# A nanobody against a DUF3224 protein, residue by residue

A tryptophan sits on a loop of our target, a DUF3224 domain-containing protein, offering its broad indole ring to a nanobody. The site around it mixes other aromatic rings, acidic side chains and accessible backbone. Every structure and every effect on binding described here is computed, not measured.

Target: MTTHAKGTLDVTDWVESLIAETDGQAKQATAHSQAAFSGDLEGNGRSDWLLTYPADGPAHFVGTQRFEGKVAGRAGSFVLHVRGTFDGAGAHVTWDVVPGSASGELAGLTGSGGYENADYTLDFSLA

Starting nanobody: ELQLVESGGGLVQAGGSLTVSCAASGDLFKYNRLGWSRQAPGKERELVAEIITDYYINYADTVKGRFTISRDNAKNTLYLQMNSLKPEDTAMYYCAASKSITFTGFAHWGQGTQVTVSG

The predicted pose of the binder on its target:
Amino acid sequence: MTTHAKGTLDVTDWVESLIAETDGQAKQATAHSQAAFSGDLEGNGRSDWLLTYPADGPAHFVGTQRFEGKVAGRAGSFVLHVRGTFDGAGAHVTWDVVPGSASGELAGLTGSGGYENADYTLDFSLA
Amino acid sequence: ELQLVESGGGLVQAGGSLTVSCAASGDLFKYNRLGWSRQAPGKERELVAEIITDYYINYADTVKGRFTISRDNAKNTLYLQMNSLKPEDTAMYYCAASKSITFTGFAHWGQGTQVTVSG
């Protein structure tokens, strides 16, 4: 049984730390932020990022998105592996639930999705 | 107090240049989205320029190549350098800030500084 969840997320409190910056090479950084979820997911969680800023083109990143809250009224938590780009005008992210990370009423949750700017999706199953 | 205070507006002839400044107090200068919007008489407020995460800069198409946004982190000050000014650039210019990376727009606004371009 696969259920489609959707809504919006607000990414705030971005704090970035430089890893490396060399002339003629892409800047690399880590970052963390907070995310607040509304809609079919209601909750929040910390995000952690590893970013590459090429001299031309969007930033590319990977990271984890932790979630604690409710999914369609079921309370619990889980972690998403994320990957995406950010070009100043918008974010483009795909994500998958980390196997074994879900707890509470969400135990056994699997799924995938992502977000475009502020609009997220998660197609999930509770097996 | 969390405040944004613009200064540097004035009257300038077409083709001229002007720099407006925004002093941010409290934690506002640490916000992830800082920028300038403007409102001409009888029109809606529109984005002029913004800096996101201290890295990405966006400009409205109508000002791209003529205006430059910048920030001085030591002075907690945001700048808008306006070159090749046109009468249609006449507007109240507002400094603004938001914590959000994913939602567009601003949550905190200054009182504005008037820029008038004659000729």

Numbering runs sequentially along each chain, without an antibody scheme. In the starting model, all three binding loops meet the target's W14, through N32 in CDR1, T53 in CDR2 and I101 in CDR3. CDR2 also covers the target's Y53 and F86, while CDR3 follows the target strand from T8 to T12. Each candidate is made from the current lead, the best design so far, and compared with it.

## The loops around the target's W14 and F86

The predicted effect of I52V and Y56G on binding is negative. In the starting nanobody, I52 rests against the target's F86 and G88. Binder Y56 lies against target Y53 and F86 through G88, and hydrogen-bonds to the F86 backbone. The candidate cannot be placed reliably, but both substitutions remove nonpolar bulk, which may leave this aromatic patch poorly covered.

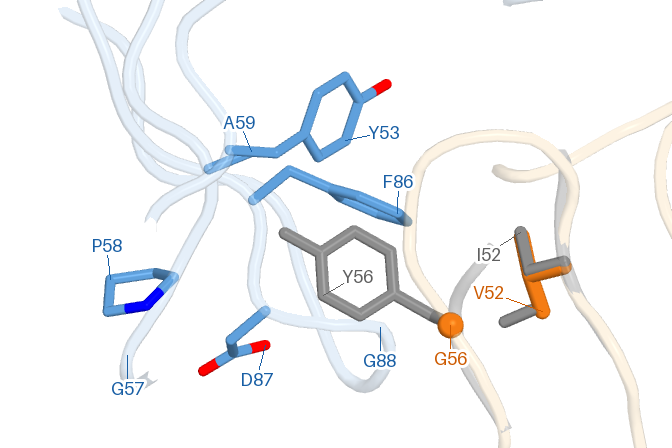
Y56G and I52V laid onto the earlier pose, with old side chains gray, new ones orange and target residues, including Y53 and F86, blue. Each close-up shows one of several predicted models, with close polar atoms joined by dashes; only those that persist from model to model count as bonds in the text.

Carrying T53D and T102L, the nanobody is predicted to be a weaker binder than the current lead. Binder T53 touches the target's W14, and binder T102 hydrogen-bonds to the target backbone at L9 and V11. No dependable pose emerges for the new pair. A charge beside the indole could be costly, as could losing the hydroxyl at 102.

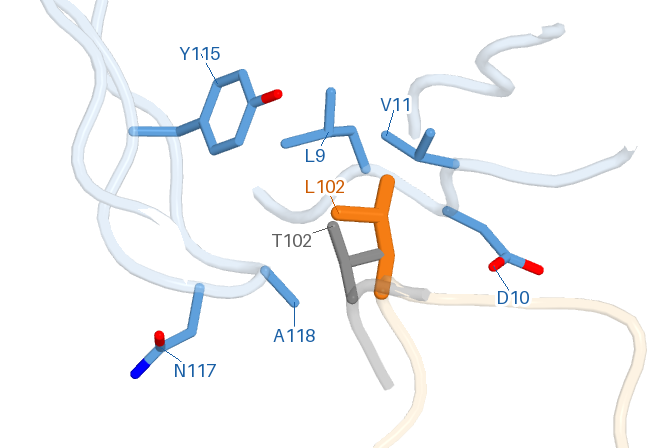
T102L laid onto the earlier pose, near target L9, V11, N117 and A118.

The I101V and T102E variant is expected to bind less tightly than the current lead. Binder I101 pairs its backbone with the target's V11 and touches V11, W14 and F86, with binder T102 alongside. The new arrangement is uncertain. Glutamate may be unwelcome so near the target's acidic D10, but its effect cannot be separated from that of the smaller valine.

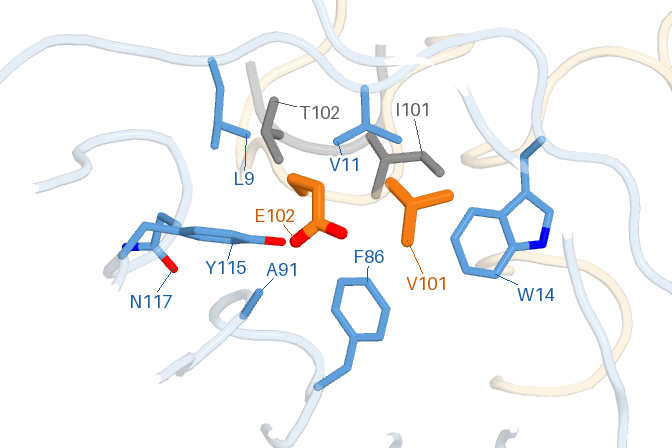
T102E and I101V beside target V11, W14, F86 and N117.

With N32H, the modelled association seems to hold. The binder's asparagine leans on target W14 and hydrogen-bonds to the backbone of D13 and W14. Histidine can offer similar polar contacts, though the model is too unsure of its position to show any. The starting design remains the current lead.

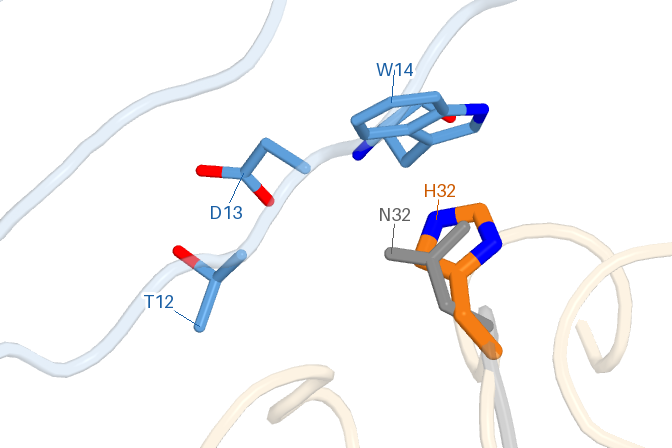
N32H next to target T12, D13 and W14.

## The target's E16, G88 and D10

Together, D54E and N58L are predicted to favor complex formation. Binder D54 has no steady partner, and the longer glutamate only grazes the target's E16. At binder position 58, a hydrogen bond to the backbone of target G88 gives way to leucine packing against that glycine. Meanwhile, binder Y55 gains contact with target L18, and binder I52 and Y56 leave G88. These small exchanges do not single out a cause. Both substitutions are carried forward.

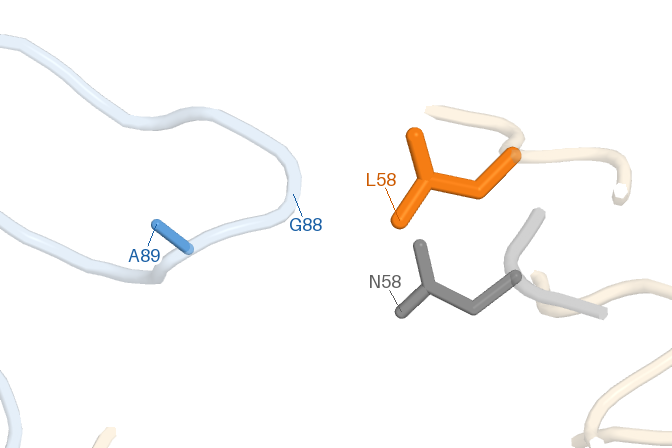
N58L beside target G88 and A89.

The computed effect of F103R on binding is positive. The binder's phenylalanine lies against the target's D10 and A118. Arginine keeps both contacts and adds a salt bridge to D10. Other contacts shift too, including a closer approach of like charges on binder E54 and target E16, but the salt bridge is the likeliest source of the gain: arginine's long stem can pack while its tip pairs with the carboxylate. R103 joins the current lead.

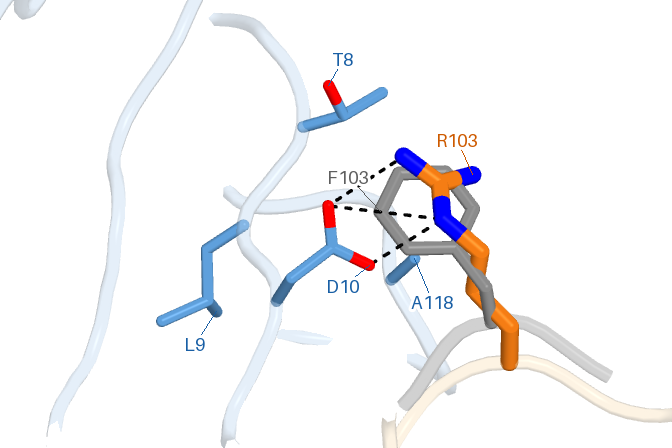
F103R with target T8, L9, D10 and A118.

## CDR2 and the surface around the target's Y53

Carrying T53S and Y55I, the nanobody is predicted to be a much weaker binder than the current lead. Binder T53 now touches the target's W14 and F86 and hydrogen-bonds to its E16 and Y53. Binder Y55 spreads across target E16, L18, K27 and Y53. There is no trustworthy pose for the candidate, but losing both a methyl group and a flat ring plausibly loosens the fit.

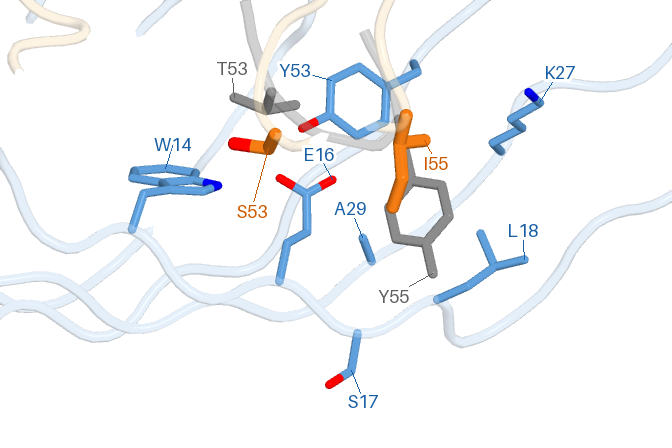
Y55I and T53S among target W14, E16, L18, K27 and Y53.

The Y55F variant is expected to bind about as well as the current lead. Phenylalanine keeps the tyrosine's packing partners, also reaches target S17 and A29, and makes a backbone hydrogen bond to target E16. The ring therefore seems to matter more than the hydroxyl. With no clear gain, Y55 stays.

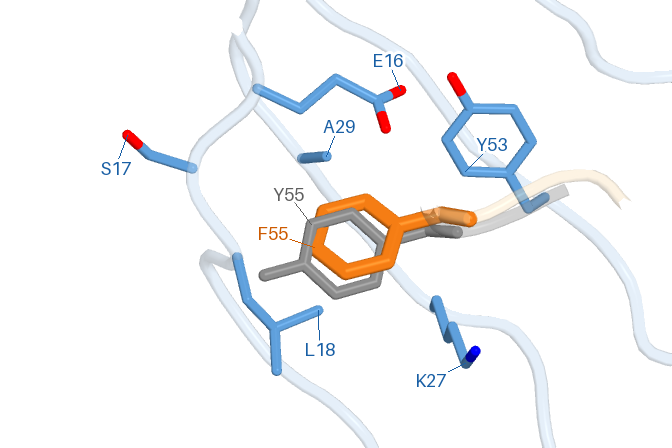
Y55F against target E16, S17, L18, K27, A29 and Y53.

With Y56F, the predicted association appears unchanged. The binder's ring still meets target Y53, F86 and D87, although it loses contact with P58 and A59 and the hydrogen bond to the G57 backbone. This hydroxyl also looks dispensable, perhaps because the aromatic packing survives. The current lead keeps Y56.

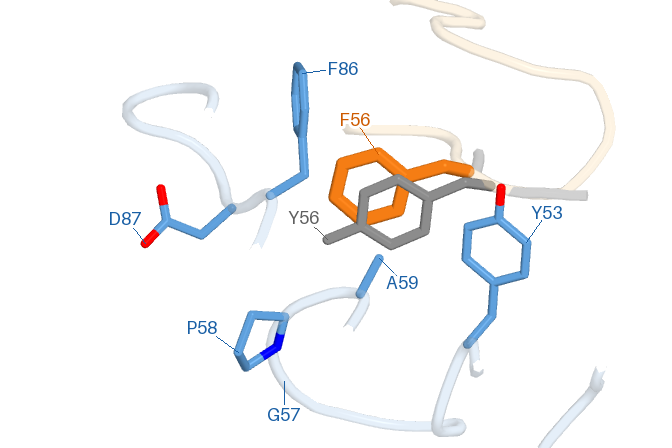
Y56F among target Y53, G57, P58, A59, F86 and D87.

## CDR3 and the target's F86 to G90 stretch

Combining I101V with the reversion R103F is predicted to disfavor complex formation strongly. Binder V101 keeps the backbone pairing with target V11 and touches V11, W14 and F86, where the current lead's isoleucine packs only against W14. Binder F103 still meets target D10 and A118 but cannot form the salt bridge, and CDR2 loses hydrogen bonds to target E16. Given what F103R does alone, the missing charge is the main suspect.

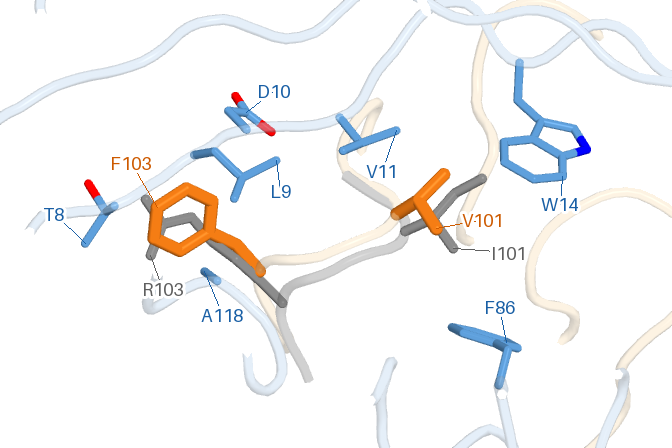
R103F and I101V near target D10, V11, W14, F86 and A118.

The predicted effect of R33L and Y56E is strongly negative. Binder R33 only brushes the target's G88, whereas binder Y56 nestles among target Y53, P58, A59, F86 and D87. The model settles on no clear pose. Replacing that ring with a carboxylate beside the acidic D87 seems a poor trade, though losing the arginine may contribute.

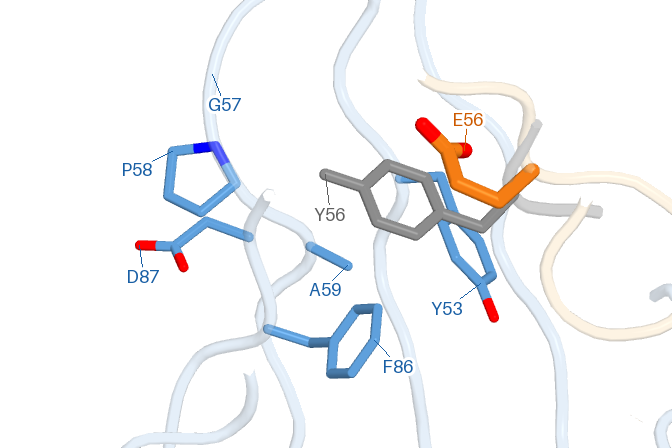
Y56E with target Y53, P58, A59, F86 and D87.

Carrying I101V and T104G, the nanobody is predicted to be a stronger binder than the current lead. Valine again keeps the backbone pairing and extends its packing from target W14 to V11 and F86. Binder T104 scarcely reaches target A89, while glycine makes a backbone hydrogen bond to target N117, perhaps because it lets the loop bend more freely.

Elsewhere, binder R33 and Y56 gain hydrogen bonds to the target backbone at G88 and A59, respectively, and binder T102 loses its bond to L9. The charges of binder E54 and target E16 also move apart. Neither substitution is tested alone, and both are carried forward.

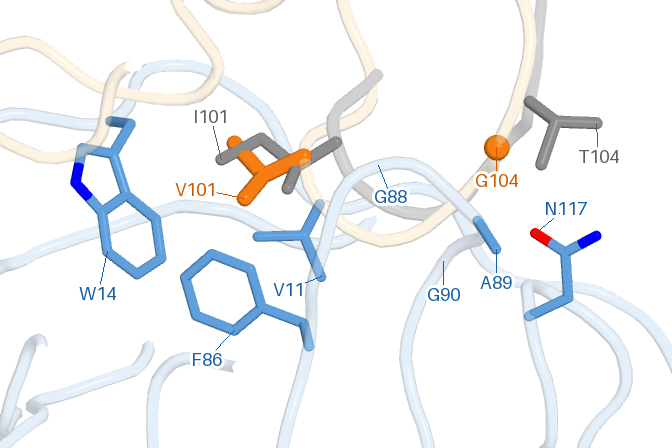
I101V and T104G with target V11, W14, F86, A89 and N117.

The S100H and G104S variant is expected to match the current lead. At binder position 100, histidine gives up serine's hydrogen bond to target D10 but still touches it and reaches T12. Binder S104 retains the backbone bond to target N117, adds side-chain bonding to it and contacts A89. Gains and losses may cancel, and neither substitution is kept.

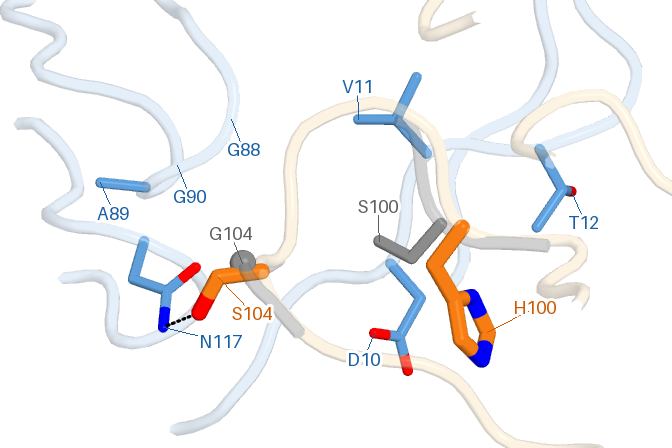
G104S and S100H near target D10, T12, A89 and N117.

With V101T and R103N, the modelled association deteriorates sharply. Threonine resembles valine in shape but is more polar, and it only skims target V11, W14 and F86, without the backbone pairing. The short, neutral asparagine hardly reaches target D10, so the salt bridge disappears. Binder G104 also loses its bond to target N117. Either substitution could account for much of the drop.

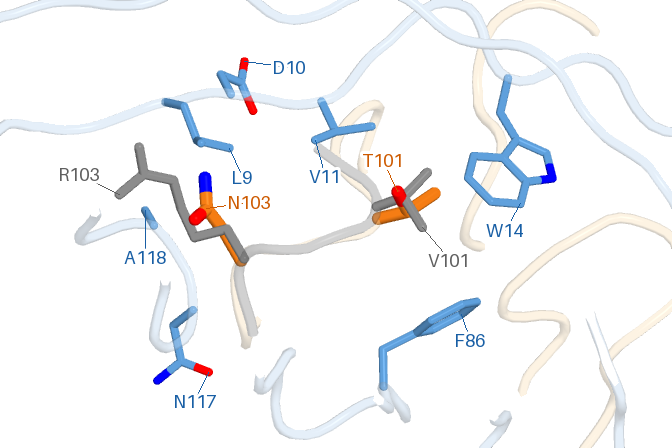
R103N and V101T beside target D10, V11, W14, F86 and A118.

## The rim at the target's G88, and CDR1

L58K is predicted to work strongly against complex formation. Binder L58 has no steady target contact in the current lead, and the lysine candidate yields no reliable placement. The contacts do not explain this result.

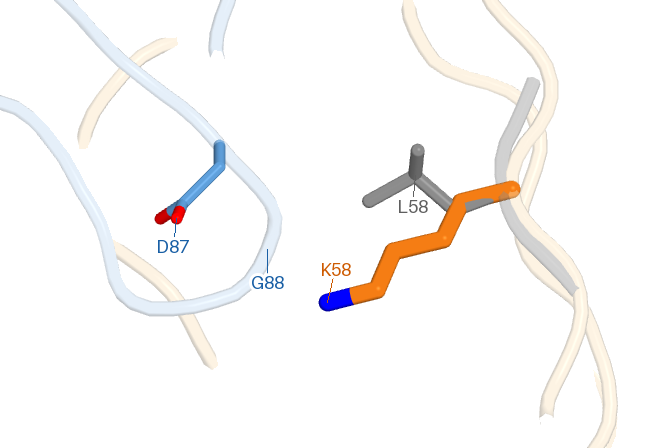
L58K laid onto the earlier pose, near target D87 and G88.

The computed effect of R33H and R103H is strongly negative. Binder R33 touches target G88 and bonds to its backbone, whereas H33 lies against F86. Binder H103 touches target D10 and V11 without arginine's salt bridge. The whole pose shifts, and binder T53 loses its hold on target W14 and E16. Histidine, shorter and mostly neutral, probably cannot stand in for arginine at one or both positions.

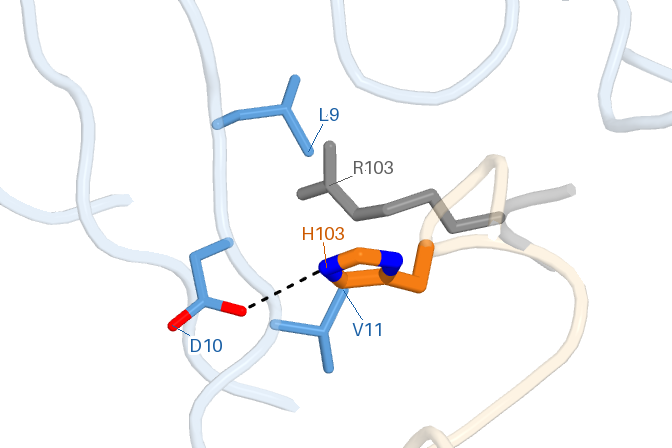
R103H near target L9, D10 and V11, with the old binder laid onto the new pose.

Carrying G104Y, the nanobody is predicted to bind far more weakly than the current lead. The tyrosine finds packing against target G88 and A89, but glycine's backbone bond to N117 is gone. So are the hydrogen bonds from binder S100 to target D10 and from the backbone of binder Y55 to target E16. Since a candidate with serine here holds up, the ring's bulk is the likely problem.

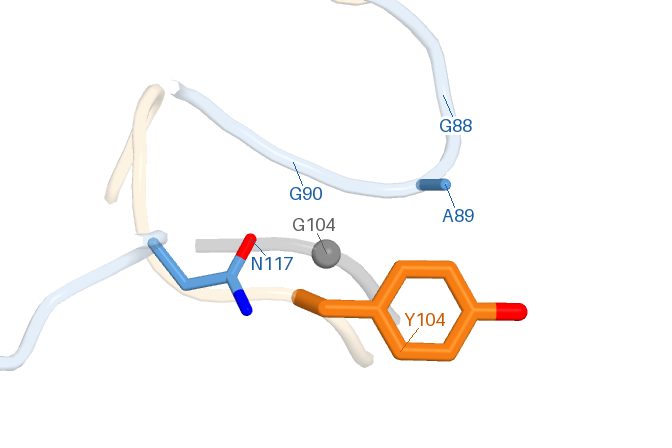
G104Y beside target G88, A89, G90 and N117.

The N32Q variant is expected to bind about as tightly as the current lead. Glutamine still rests on target W14 but loses asparagine's hydrogen bond to its backbone, and binder S100 lets go of target D10. Along with N32H, this suggests that position 32 accepts several polar shapes. N32 stays.

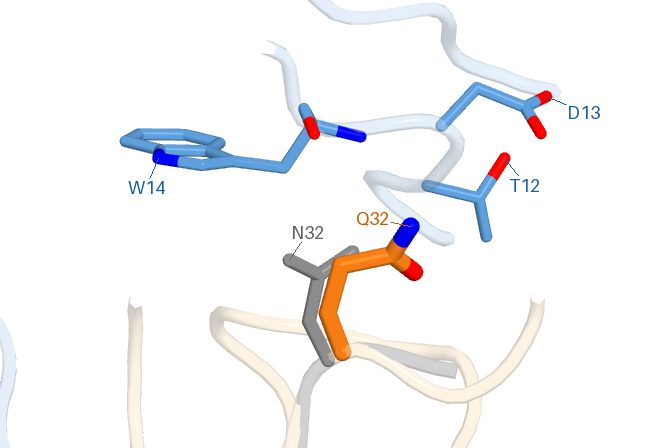
N32Q next to target T12, D13 and W14.

## The whole interface

The best design overall carries D54E, N58L, I101V, F103R and T104G. It is predicted to bind far better than the starting nanobody, with moderate confidence in the modelled interface.

Final nanobody: ELQLVESGGGLVQAGGSLTVSCAASGDLFKYNRLGWSRQAPGKERELVAEIITEYYILYADTVKGRFTISRDNAKNTLYLQMNSLKPEDTAMYYCAASKSVTRGGFAHWGQGTQVTVSG

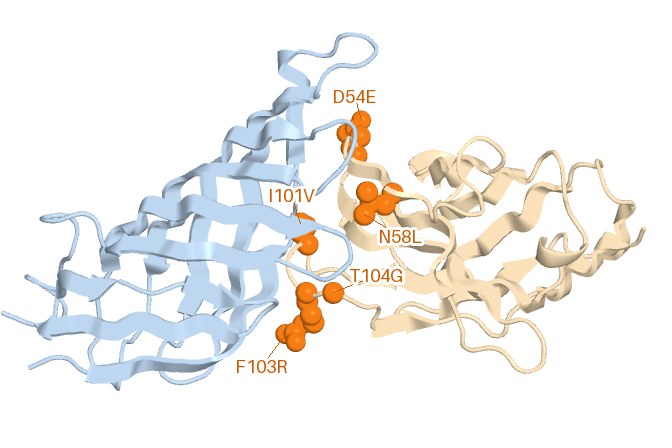
The final complex, with the target pale blue, the binder pale orange and side chains that differ from the start shown as orange spheres.

In CDR3, the predictions favor arginine at 103 to pair with the target's D10. They also favor a branched nonpolar residue at 101, bonded to the backbone of target V11 and packed against W14 and F86, and a small residue at 104 whose backbone can reach target N117.

In CDR2, they favor aromatic rings at 55 and 56, either tyrosine or phenylalanine, over the target's L18, Y53 and F86. Threonine remains the safest choice at binder positions 53 and 102, although its replacements appear only in paired substitutions. In CDR1, position 32 tolerates asparagine, histidine or glutamine.

The predictions argue against removing the charge at 103, adding a bulky ring at 104 or placing lysine at 58. Less certainly, they also argue against stripping the CDR2 rings, making 101 polar or pointing acidic side chains at the target's aromatic patch.